# Nanobody substitutions against a DUF2750 domain protein

The surface this nanobody covers joins a glycine- and aspartate-rich loop, neighbouring strands and one side of a helix. It belongs to the target, a DUF2750 domain-containing protein from Saccharospirillaceae. All structures here are models, and every effect on binding is a computational judgement of the predicted interface, not a measurement.

Target: MTNPMTADEQQAIVQLSAEERFEYFLEQAVATGCVWTLRGDDGGVLMSAEGKECMPVWPSEAFAATWAVDDWADCAPFMIDLDAWMQRWLPGMQTDGLSVVVFPDDAEEGLVLRPKELKKAMQETQQG

Starting nanobody: QVQLVESGGGPVEAGGSLRLSCAASGRISIMYLLAWFRQAPGKEREFLSVLDPFLGDTSIADSVKGRFTMSRDPAKITVYLQMNGLKPEDTAVYYCAAGLMESDELSITEDEVRDWGQGTQVTVSS

Predicted complex (target, then binder):
């Protein structure tokens, strides 16, 4: 198996609705055992979404990397292991009042979830 | 950029205790780590401990495990190094350090440090 996802296939996924991108993210994160975010020169990237400070996440390095342009050209994809994500990151973010924006599109729009909500959805995906 | 100011150093008798403080200021973002290092005269700088100020996790070097403890205050802008059972070989300049997380593991090497404090002297007499 030597055929990575083509640019056309990636674009089709990016053009899905926020809800469809959310479901795709859940499936991919559980299947690959990790989540992807962005890290800049001064730390992890945070976005404003729905009036909240949010950590963006993507289902793959490639999707996260498409954001390392323009204002975020100094950022790079940062992988977080799924066990670490579930056991350290989501609980810590809940305590700190951060939210998660899942697979944001070109307009910086995506579903915004509290860490507890996302953890529950990811646990349900792991079981089903 | 994070600015770091250490305090709490000074002379102490062997067997005694000291608590070092590091006040961090500037923008502290997620994925930034805070750490303590020390440098004894004529020696290379030695890692002691690291803390994630957002997630609260800590890790401490084996050489001081059981004697030194790193912690933070509830506001997450000050970190501490509690040092118990001090020995003459603990005499060193102690540095607060900050750097960017390079992986999801709680670790930082001297080369990964981006910001150093000026250091505070600890002198342990016998």
């Amino acid at each position: 198996m030597t055929n990575p996802m083509t640019a056309d296939e990636q674009q089709a996924i990016v053009q899905l609705s926020a809800e469809e991108r959310f479901e795709y993210f859940l499936e991919q994160a559980v299947a690959t055992g990790c989540v992807w975010t962005l890290r800049g020169d001064d730390g992890g990237v945070l976005m404003s979404a729905e009036g909240k400070e949010c950590m963006p996440v993507w289902p793959s390095e490639a999707f996260a990397a498409t954001w390392a342009v323009d204002d975020w050209a100094d950022c790079a994809p940062f992988m977080i292991d799924l066990d670490a994500w579930m056991q350290r990151w989501l609980p810590g973010m809940q305590t700190d009042g951060l939210s998660v924006v899942v697979f944001p599109d070109d307009a910086e729009e995506g579903l915004v979830l509290r860490p507890k909500e996302l953890k529950k959805a990811m646990q349900e995906t792991q079981q089903g | 950029q994070v600015q770091l100011v250490e305090s709490g150093g000074g002379p102490v008798e062997a067997g005694g205790s000291l608590r070092l403080s590091c006040a961090a200021s500037g923008r502290i973002s997620i994925m930034y780590l805070l750490a303590w290092f020390r440098q004894a005269p004529g020696k290379e700088r030695e890692f002691l401990s690291v803390l994630d100020p957002f997630l609260g996790d800590t890790s401490i070097a084996d050489s001081v495990k059981g004697r030194f403890t790193m912690s933070r205050d509830p506001a997450k802008i000050t970190v501490y190094l509690q040092m118990n059972g001090l020995k003459p070989e603990d005499t060193a300049v102690y540095y607060c350090a900050a750097g960017l997380m390079e992986s999801d593991e709680l670790s930082i090497t001297e080369d990964e440090v981006r910001d150093w404090g000026q250091g505070t002297q600890v002198t342990v007499s016998s």

Numbering runs sequentially along each chain, with no antibody scheme. Every substitution is in the binder, and each trial modifies the incumbent, the best design so far.

## Trial 1: S29N and I30F

In CDR1, Ser29 grazes target Asp42 and Gly43. Ile30 packs against target Gly44 and Leu46 and makes a backbone-to-backbone hydrogen bond with Gly44.

Computed binding goes up sharply, and the pair is carried forward. Asn29 hydrogen-bonds to the target's Asp42 backbone, while Phe30 keeps the old contacts and reaches target Met55, Trp89 and Leu98. The ring probably fills this hydrophobic patch better, though either substitution could contribute.

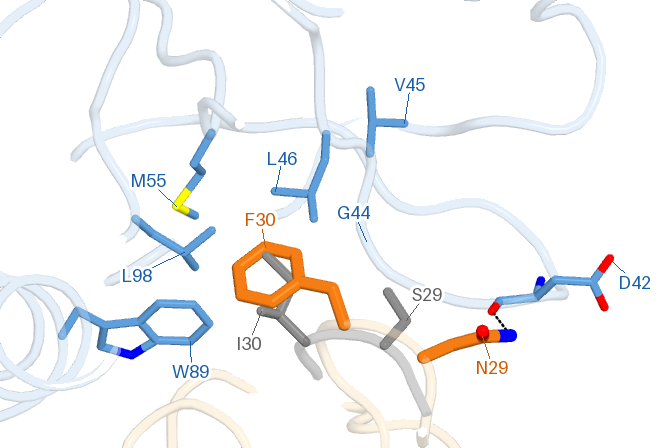
S29N and I30F near target Asp42, Leu46, Met55, Trp89 and Leu98, with old side chains gray, new ones orange and target residues blue. Only one of the repeated predictions is pictured each time, with dashes for its possible hydrogen bonds; the text goes by what most predictions agree on, which may be fewer bonds.

## Trial 2: D104G and R114K

In CDR3, Asp104 touches target Ile80, hydrogen-bonds to the Asp81 backbone and uses its own backbone to bond with Arg88. Arg114 hydrogen-bonds to the target's Asp41 backbone.

The design ranks higher and becomes the incumbent. Lys114 keeps that bond, and the Gly104 backbone bonds to target Arg88 and Trp89. Arg88 also gains a salt bridge from binder Asp52 and packing from Leu55 and Leu106. Removing a side chain may let CDR3 settle against the helix, but the substitutions are not separated.

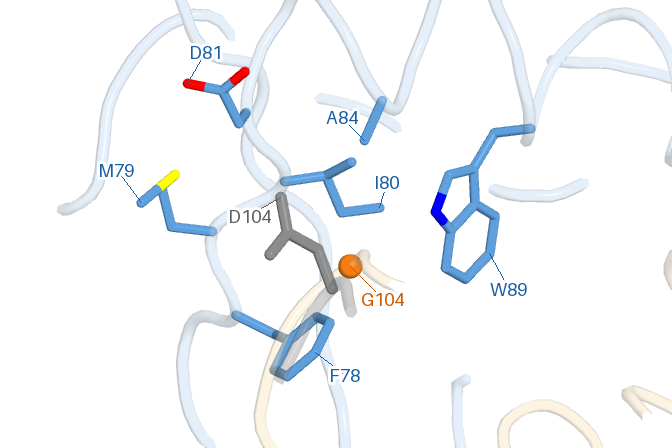
D104G beside target Phe78, Ile80, Asp81 and Trp89.

## Trial 3: F54P and L55F

In CDR2, Phe54 brushes target Leu46, Gly92, Asp96 and Leu98. Leu55 rests on the target helix at Arg88, Trp89, Gly92 and Met93.

Predicted affinity is much lower. Phe55 retains only Trp89 and Gly92, Pro54 makes little contact, and binder Phe30 loses its backbone bond to target Gly44. A stiffer loop or a bulkier side chain may shift the binder's seating.

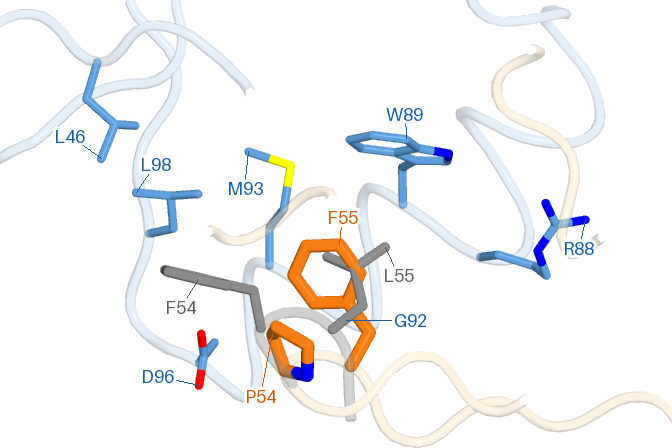
F54P and L55F with target Arg88, Trp89, Gly92, Met93 and Asp96.

## Trial 4: L55P and L100G

Leu55 covers the target helix, while Leu100 in CDR3 lies against target Arg39, Asp41 and Gly43.

This variant ranks far lower. Its placement on the target is too uncertain to assign contacts. Proline restricts the backbone and glycine removes a packing side chain, so either could be responsible.

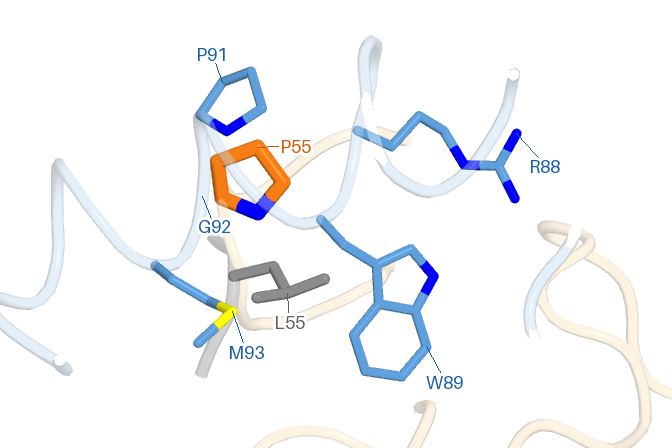
L55P near target Arg88, Trp89, Gly92 and Met93.

## Trial 5: G104E and V113A

Gly104 bonds through its backbone to target Arg88 and Trp89. Val113, also in CDR3, has no consistent target contact.

Computed binding drops steeply. Ala113 stays off the target. Glu104 touches target Phe78 and Ile80 and forms a salt bridge with Arg88, but loses the Trp89 bond. Binder Asp52 loses its own bridge to Arg88, suggesting that the new charge displaces an existing interaction.

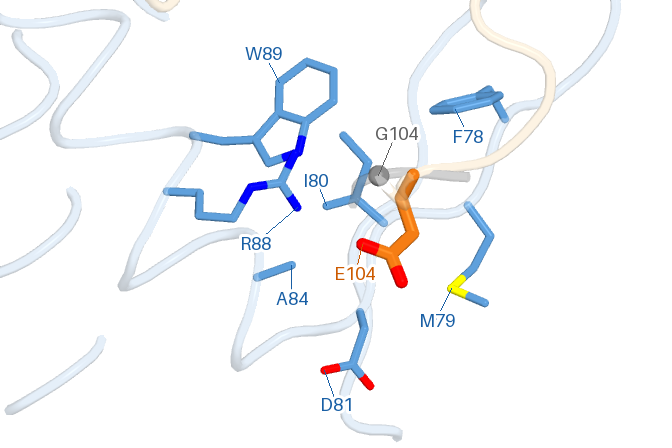
G104E among target Phe78, Ile80, Arg88 and Trp89.

## Trial 6: F30M and F54L

Phe30 spans target Gly44, Leu46, Met55, Trp89 and Leu98, and Phe54 skims the patch's edge.

The result ranks well below the incumbent. Met30 no longer reaches Leu98. Leu54 packs against target Asp96 and Leu98, while framework Lys76 loses its salt bridge to Asp96. Flexible methionine may fill the patch less well than a ring, though position 54 could also matter.

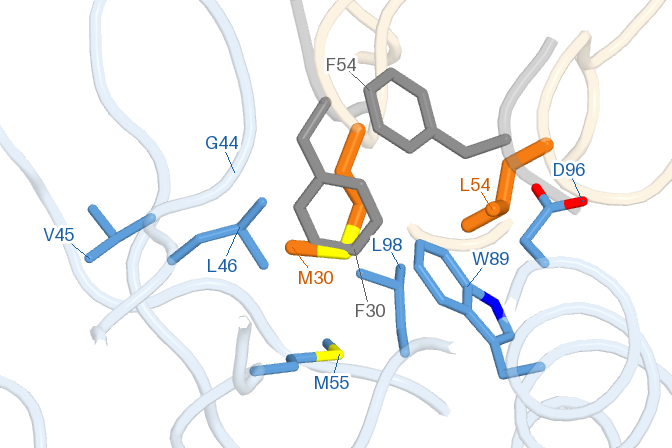
F30M and F54L with target Leu46, Met55, Trp89, Asp96 and Leu98.

## Trial 7: F30V and K114S

Phe30 occupies the hydrophobic patch, and Lys114 bonds to the target's Asp41 backbone.

Predicted affinity is lower. Val30 keeps target Gly44 and Leu46 but misses Met55, Trp89 and Leu98, and Ser114 has no lasting contact. Both replacements seem too short to reach the former partners.

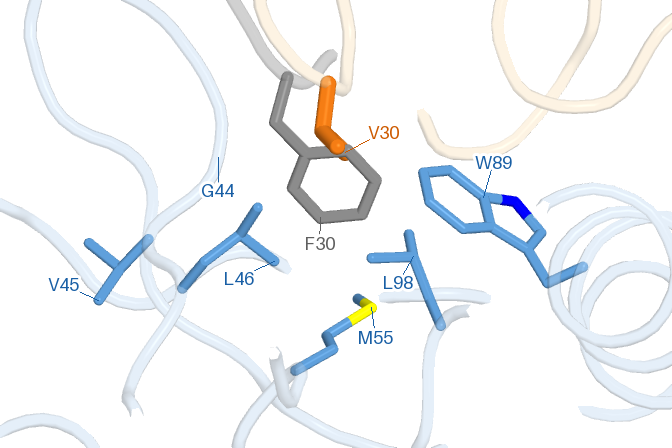
F30V facing target Gly44, Leu46, Met55, Trp89 and Leu98.

## Trial 8: L55G and E105S

Leu55 packs along the target helix, whereas Glu105 in CDR3 only grazes target Ala84 and Arg88.

Computed binding goes down markedly. Neither new residue holds a steady contact, and binder Phe30 loses its backbone bond to target Gly44. Lost hydrophobic cover on the helix is the likelier cause, given how little Glu105 touches.

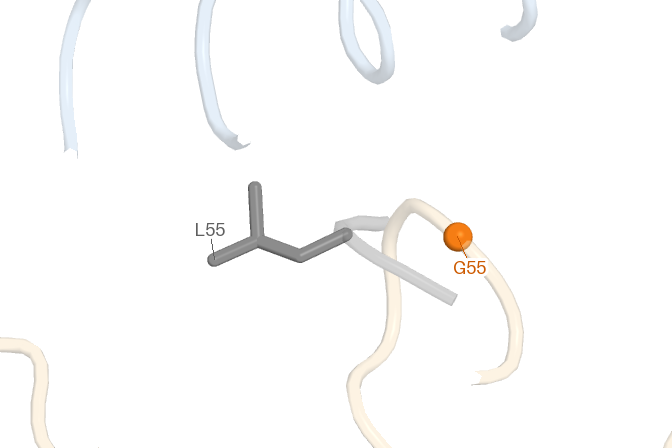
L55G with the earlier binder superimposed on the new pose and no target residue near enough to draw.

## Trial 9: F30I and D52L

Phe30 fills the patch and bonds to the target's Gly44 backbone. Asp52 in CDR2 pairs with target Arg88.

The pair ranks much lower. Ile30 touches only target Leu46 and Met55, without the backbone bond, and Leu52 makes no steady contact. Reduced packing and a lost salt bridge plausibly add up.

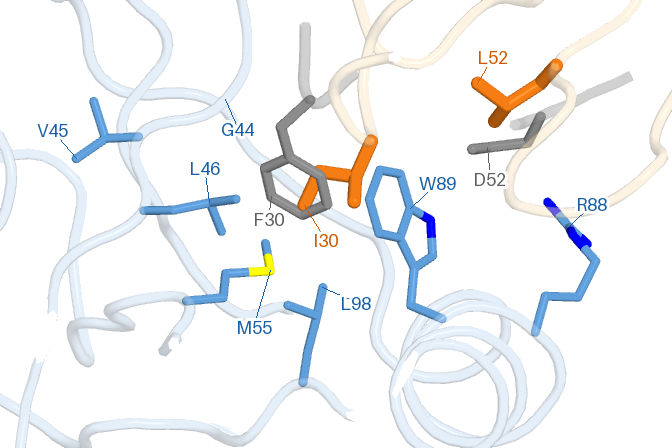
F30I and D52L with target Gly44, Leu46, Met55, Arg88 and Trp89.

## Trial 10: N29L and M31L

Asn29 hydrogen-bonds to the target's Asp42 backbone. Its CDR1 neighbour Met31 packs against target Arg39, Gly44, Phe78 and Trp89.

Predicted affinity falls a long way. Leu29, whose side chain cannot hydrogen-bond, touches target Gly43 instead. Leu31 keeps the same partners, but binder Phe30 loses target Leu98 and binder Met101 loses Trp89. The missing bond or leucine's branching may disturb the surrounding packing.

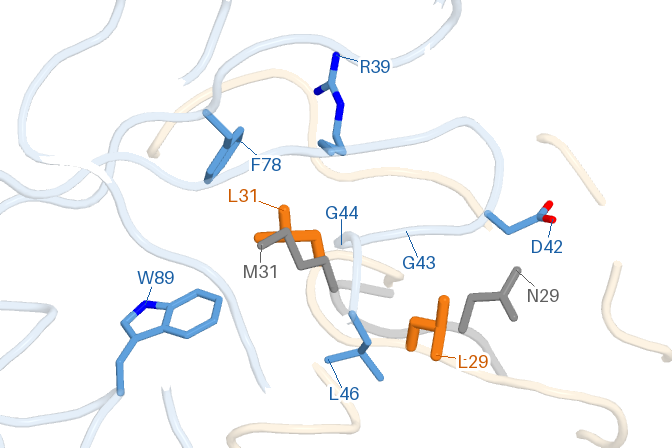
N29L and M31L near target Arg39, Asp42, Gly43, Phe78 and Trp89.

## Trial 11: E102D and S103T

In CDR3, Glu102 forms a salt bridge with target Arg39, and Ser103 brushes target Phe78.

Computed binding is essentially unchanged, and the incumbent stays. The shorter Asp102 only grazes Arg39 and Phe78, while Thr103 remains peripheral. The lost bridge apparently contributes little, perhaps because water competes for these charges.

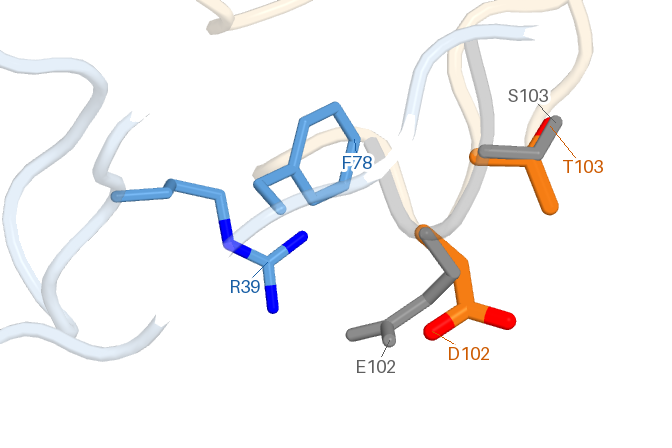
E102D and S103T beside target Arg39 and Phe78.

## Trial 12: M101W and G104W

Met101 in CDR3 bonds through its backbone to target Arg39 and packs against Phe78 and Trp89. Gly104 bonds to the target helix.

The design ranks far lower. Trp101 keeps the Arg39 bond but trades Phe78 for Arg88. Trp104 touches target Met79 and Asp81 and loses the helix bonds. CDR1's hydrogen bonds also rearrange, suggesting that the large rings push the binder out of position.

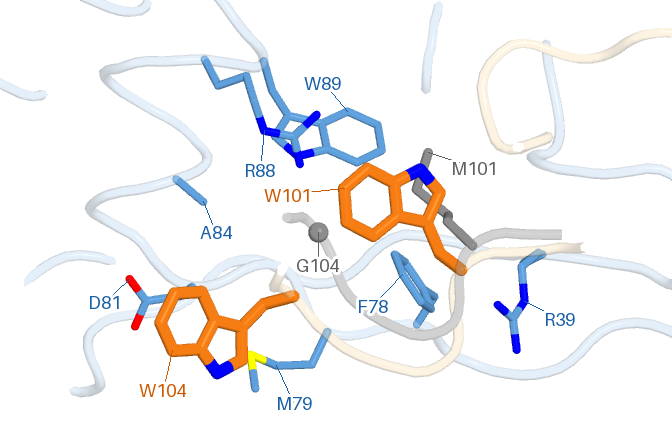
M101W and G104W among target Arg39, Phe78, Met79, Asp81, Arg88 and Trp89.

## Trial 13: S103F and G104N

Ser103 lightly touches target Phe78, and the Gly104 backbone engages target Arg88 and Trp89.

A large drop in predicted affinity follows. Phe103 adds no real packing. Asn104 touches Phe78 and hydrogen-bonds to Trp89, but glycine's backbone bonds are gone. Even a modest side chain may prevent the close approach to the helix.

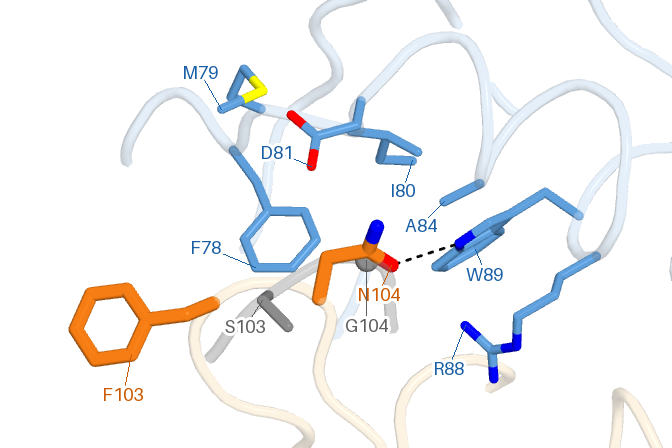
S103F and G104N with target Phe78, Arg88 and Trp89.

## Trial 14: Y32K and D57N

Tyr32 in CDR1 lies against target Asp42 and Gly43. Asp57 in CDR2 packs against target Arg88 and forms a salt bridge with it.

Computed binding goes down substantially. Lys32 gains a salt bridge to Asp42, but neutral Asn57 scarcely contacts Arg88, and binder Asp52 loses its bridge too. The new charge pair seems not to repay the loss of tyrosine packing and the weakened Arg88 network.

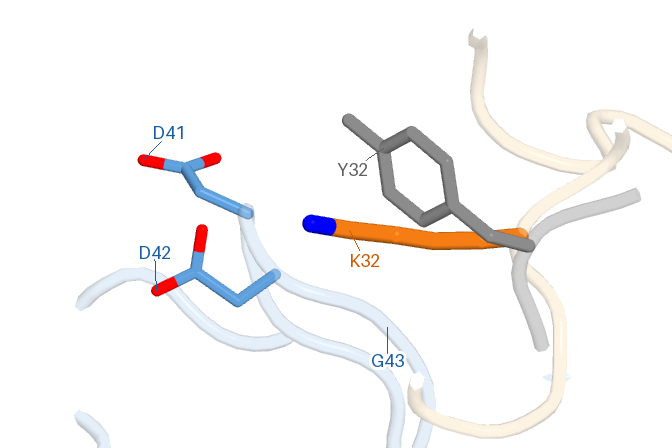
Y32K beside target Asp41, Asp42 and Gly43.

## Trial 15: M31L and G104D

Met31 touches target Arg39, Gly44, Phe78 and Trp89, while Gly104 bonds to target Arg88 and Trp89.

This combination ranks far below the incumbent. Leu31 keeps the same partners. Asp104 regains target Ile80 and the Asp81 backbone but loses the Trp89 bond. This fits a preference for glycine, although Leu31 may carry a cost that its contacts do not explain.

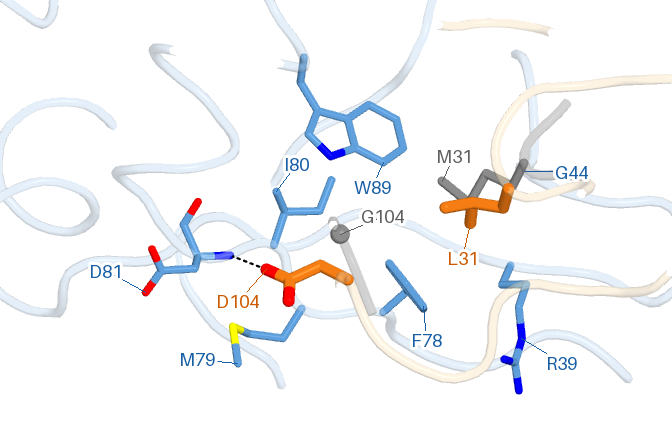
M31L and G104D with target Arg39, Phe78, Ile80, Asp81 and Trp89.

## What this target wants from a binder

The best design comes from trial 2 and carries S29N, I30F, D104G and R114K. It ranks far higher than the start, and its interface is predicted with confidence.

Final nanobody: QVQLVESGGGPVEAGGSLRLSCAASGRINFMYLLAWFRQAPGKEREFLSVLDPFLGDTSIADSVKGRFTMSRDPAKITVYLQMNGLKPEDTAVYYCAAGLMESGELSITEDEVKDWGQGTQVTVSS

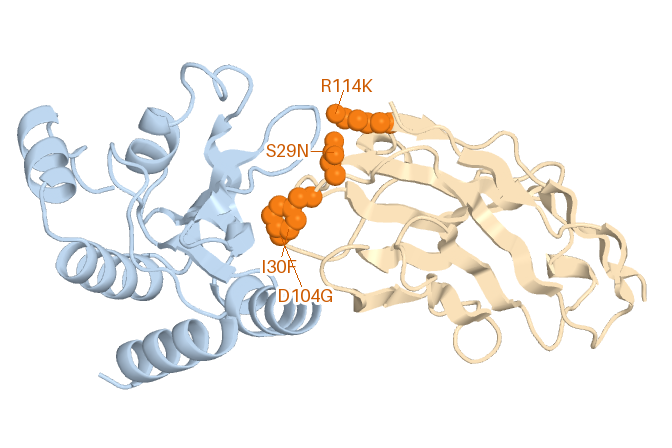
The final complex, with the target pale blue, the binder pale orange and side chains that differ from the start as orange spheres.

Because substitutions come in pairs, individual preferences remain inferences. The predictions favor hydrophobic packing around target Trp89: an aromatic ring at binder position 30 that also reaches Leu46, Met55 and Leu98, flexible methionines at 31 and 101, and leucine at 55 along the helix.

At target Arg88, they favor acidic side chains at binder positions 52 and 57, with glycine at 104 bonding through its backbone. Along the target's Asp41 to Gly44 loop, they favor hydrogen-bond donors at 29 and 114 and packing from Tyr32 and Leu100. Binder positions 102 and 103 tolerate the conservative changes tried.

The predictions argue against smaller side chains at 30, any side chain tried at 104, proline at 54 or 55, replacing Leu55, and neutralizing the acids facing Arg88. New salt bridges do not rescue computed binding when established packing and backbone bonds are lost.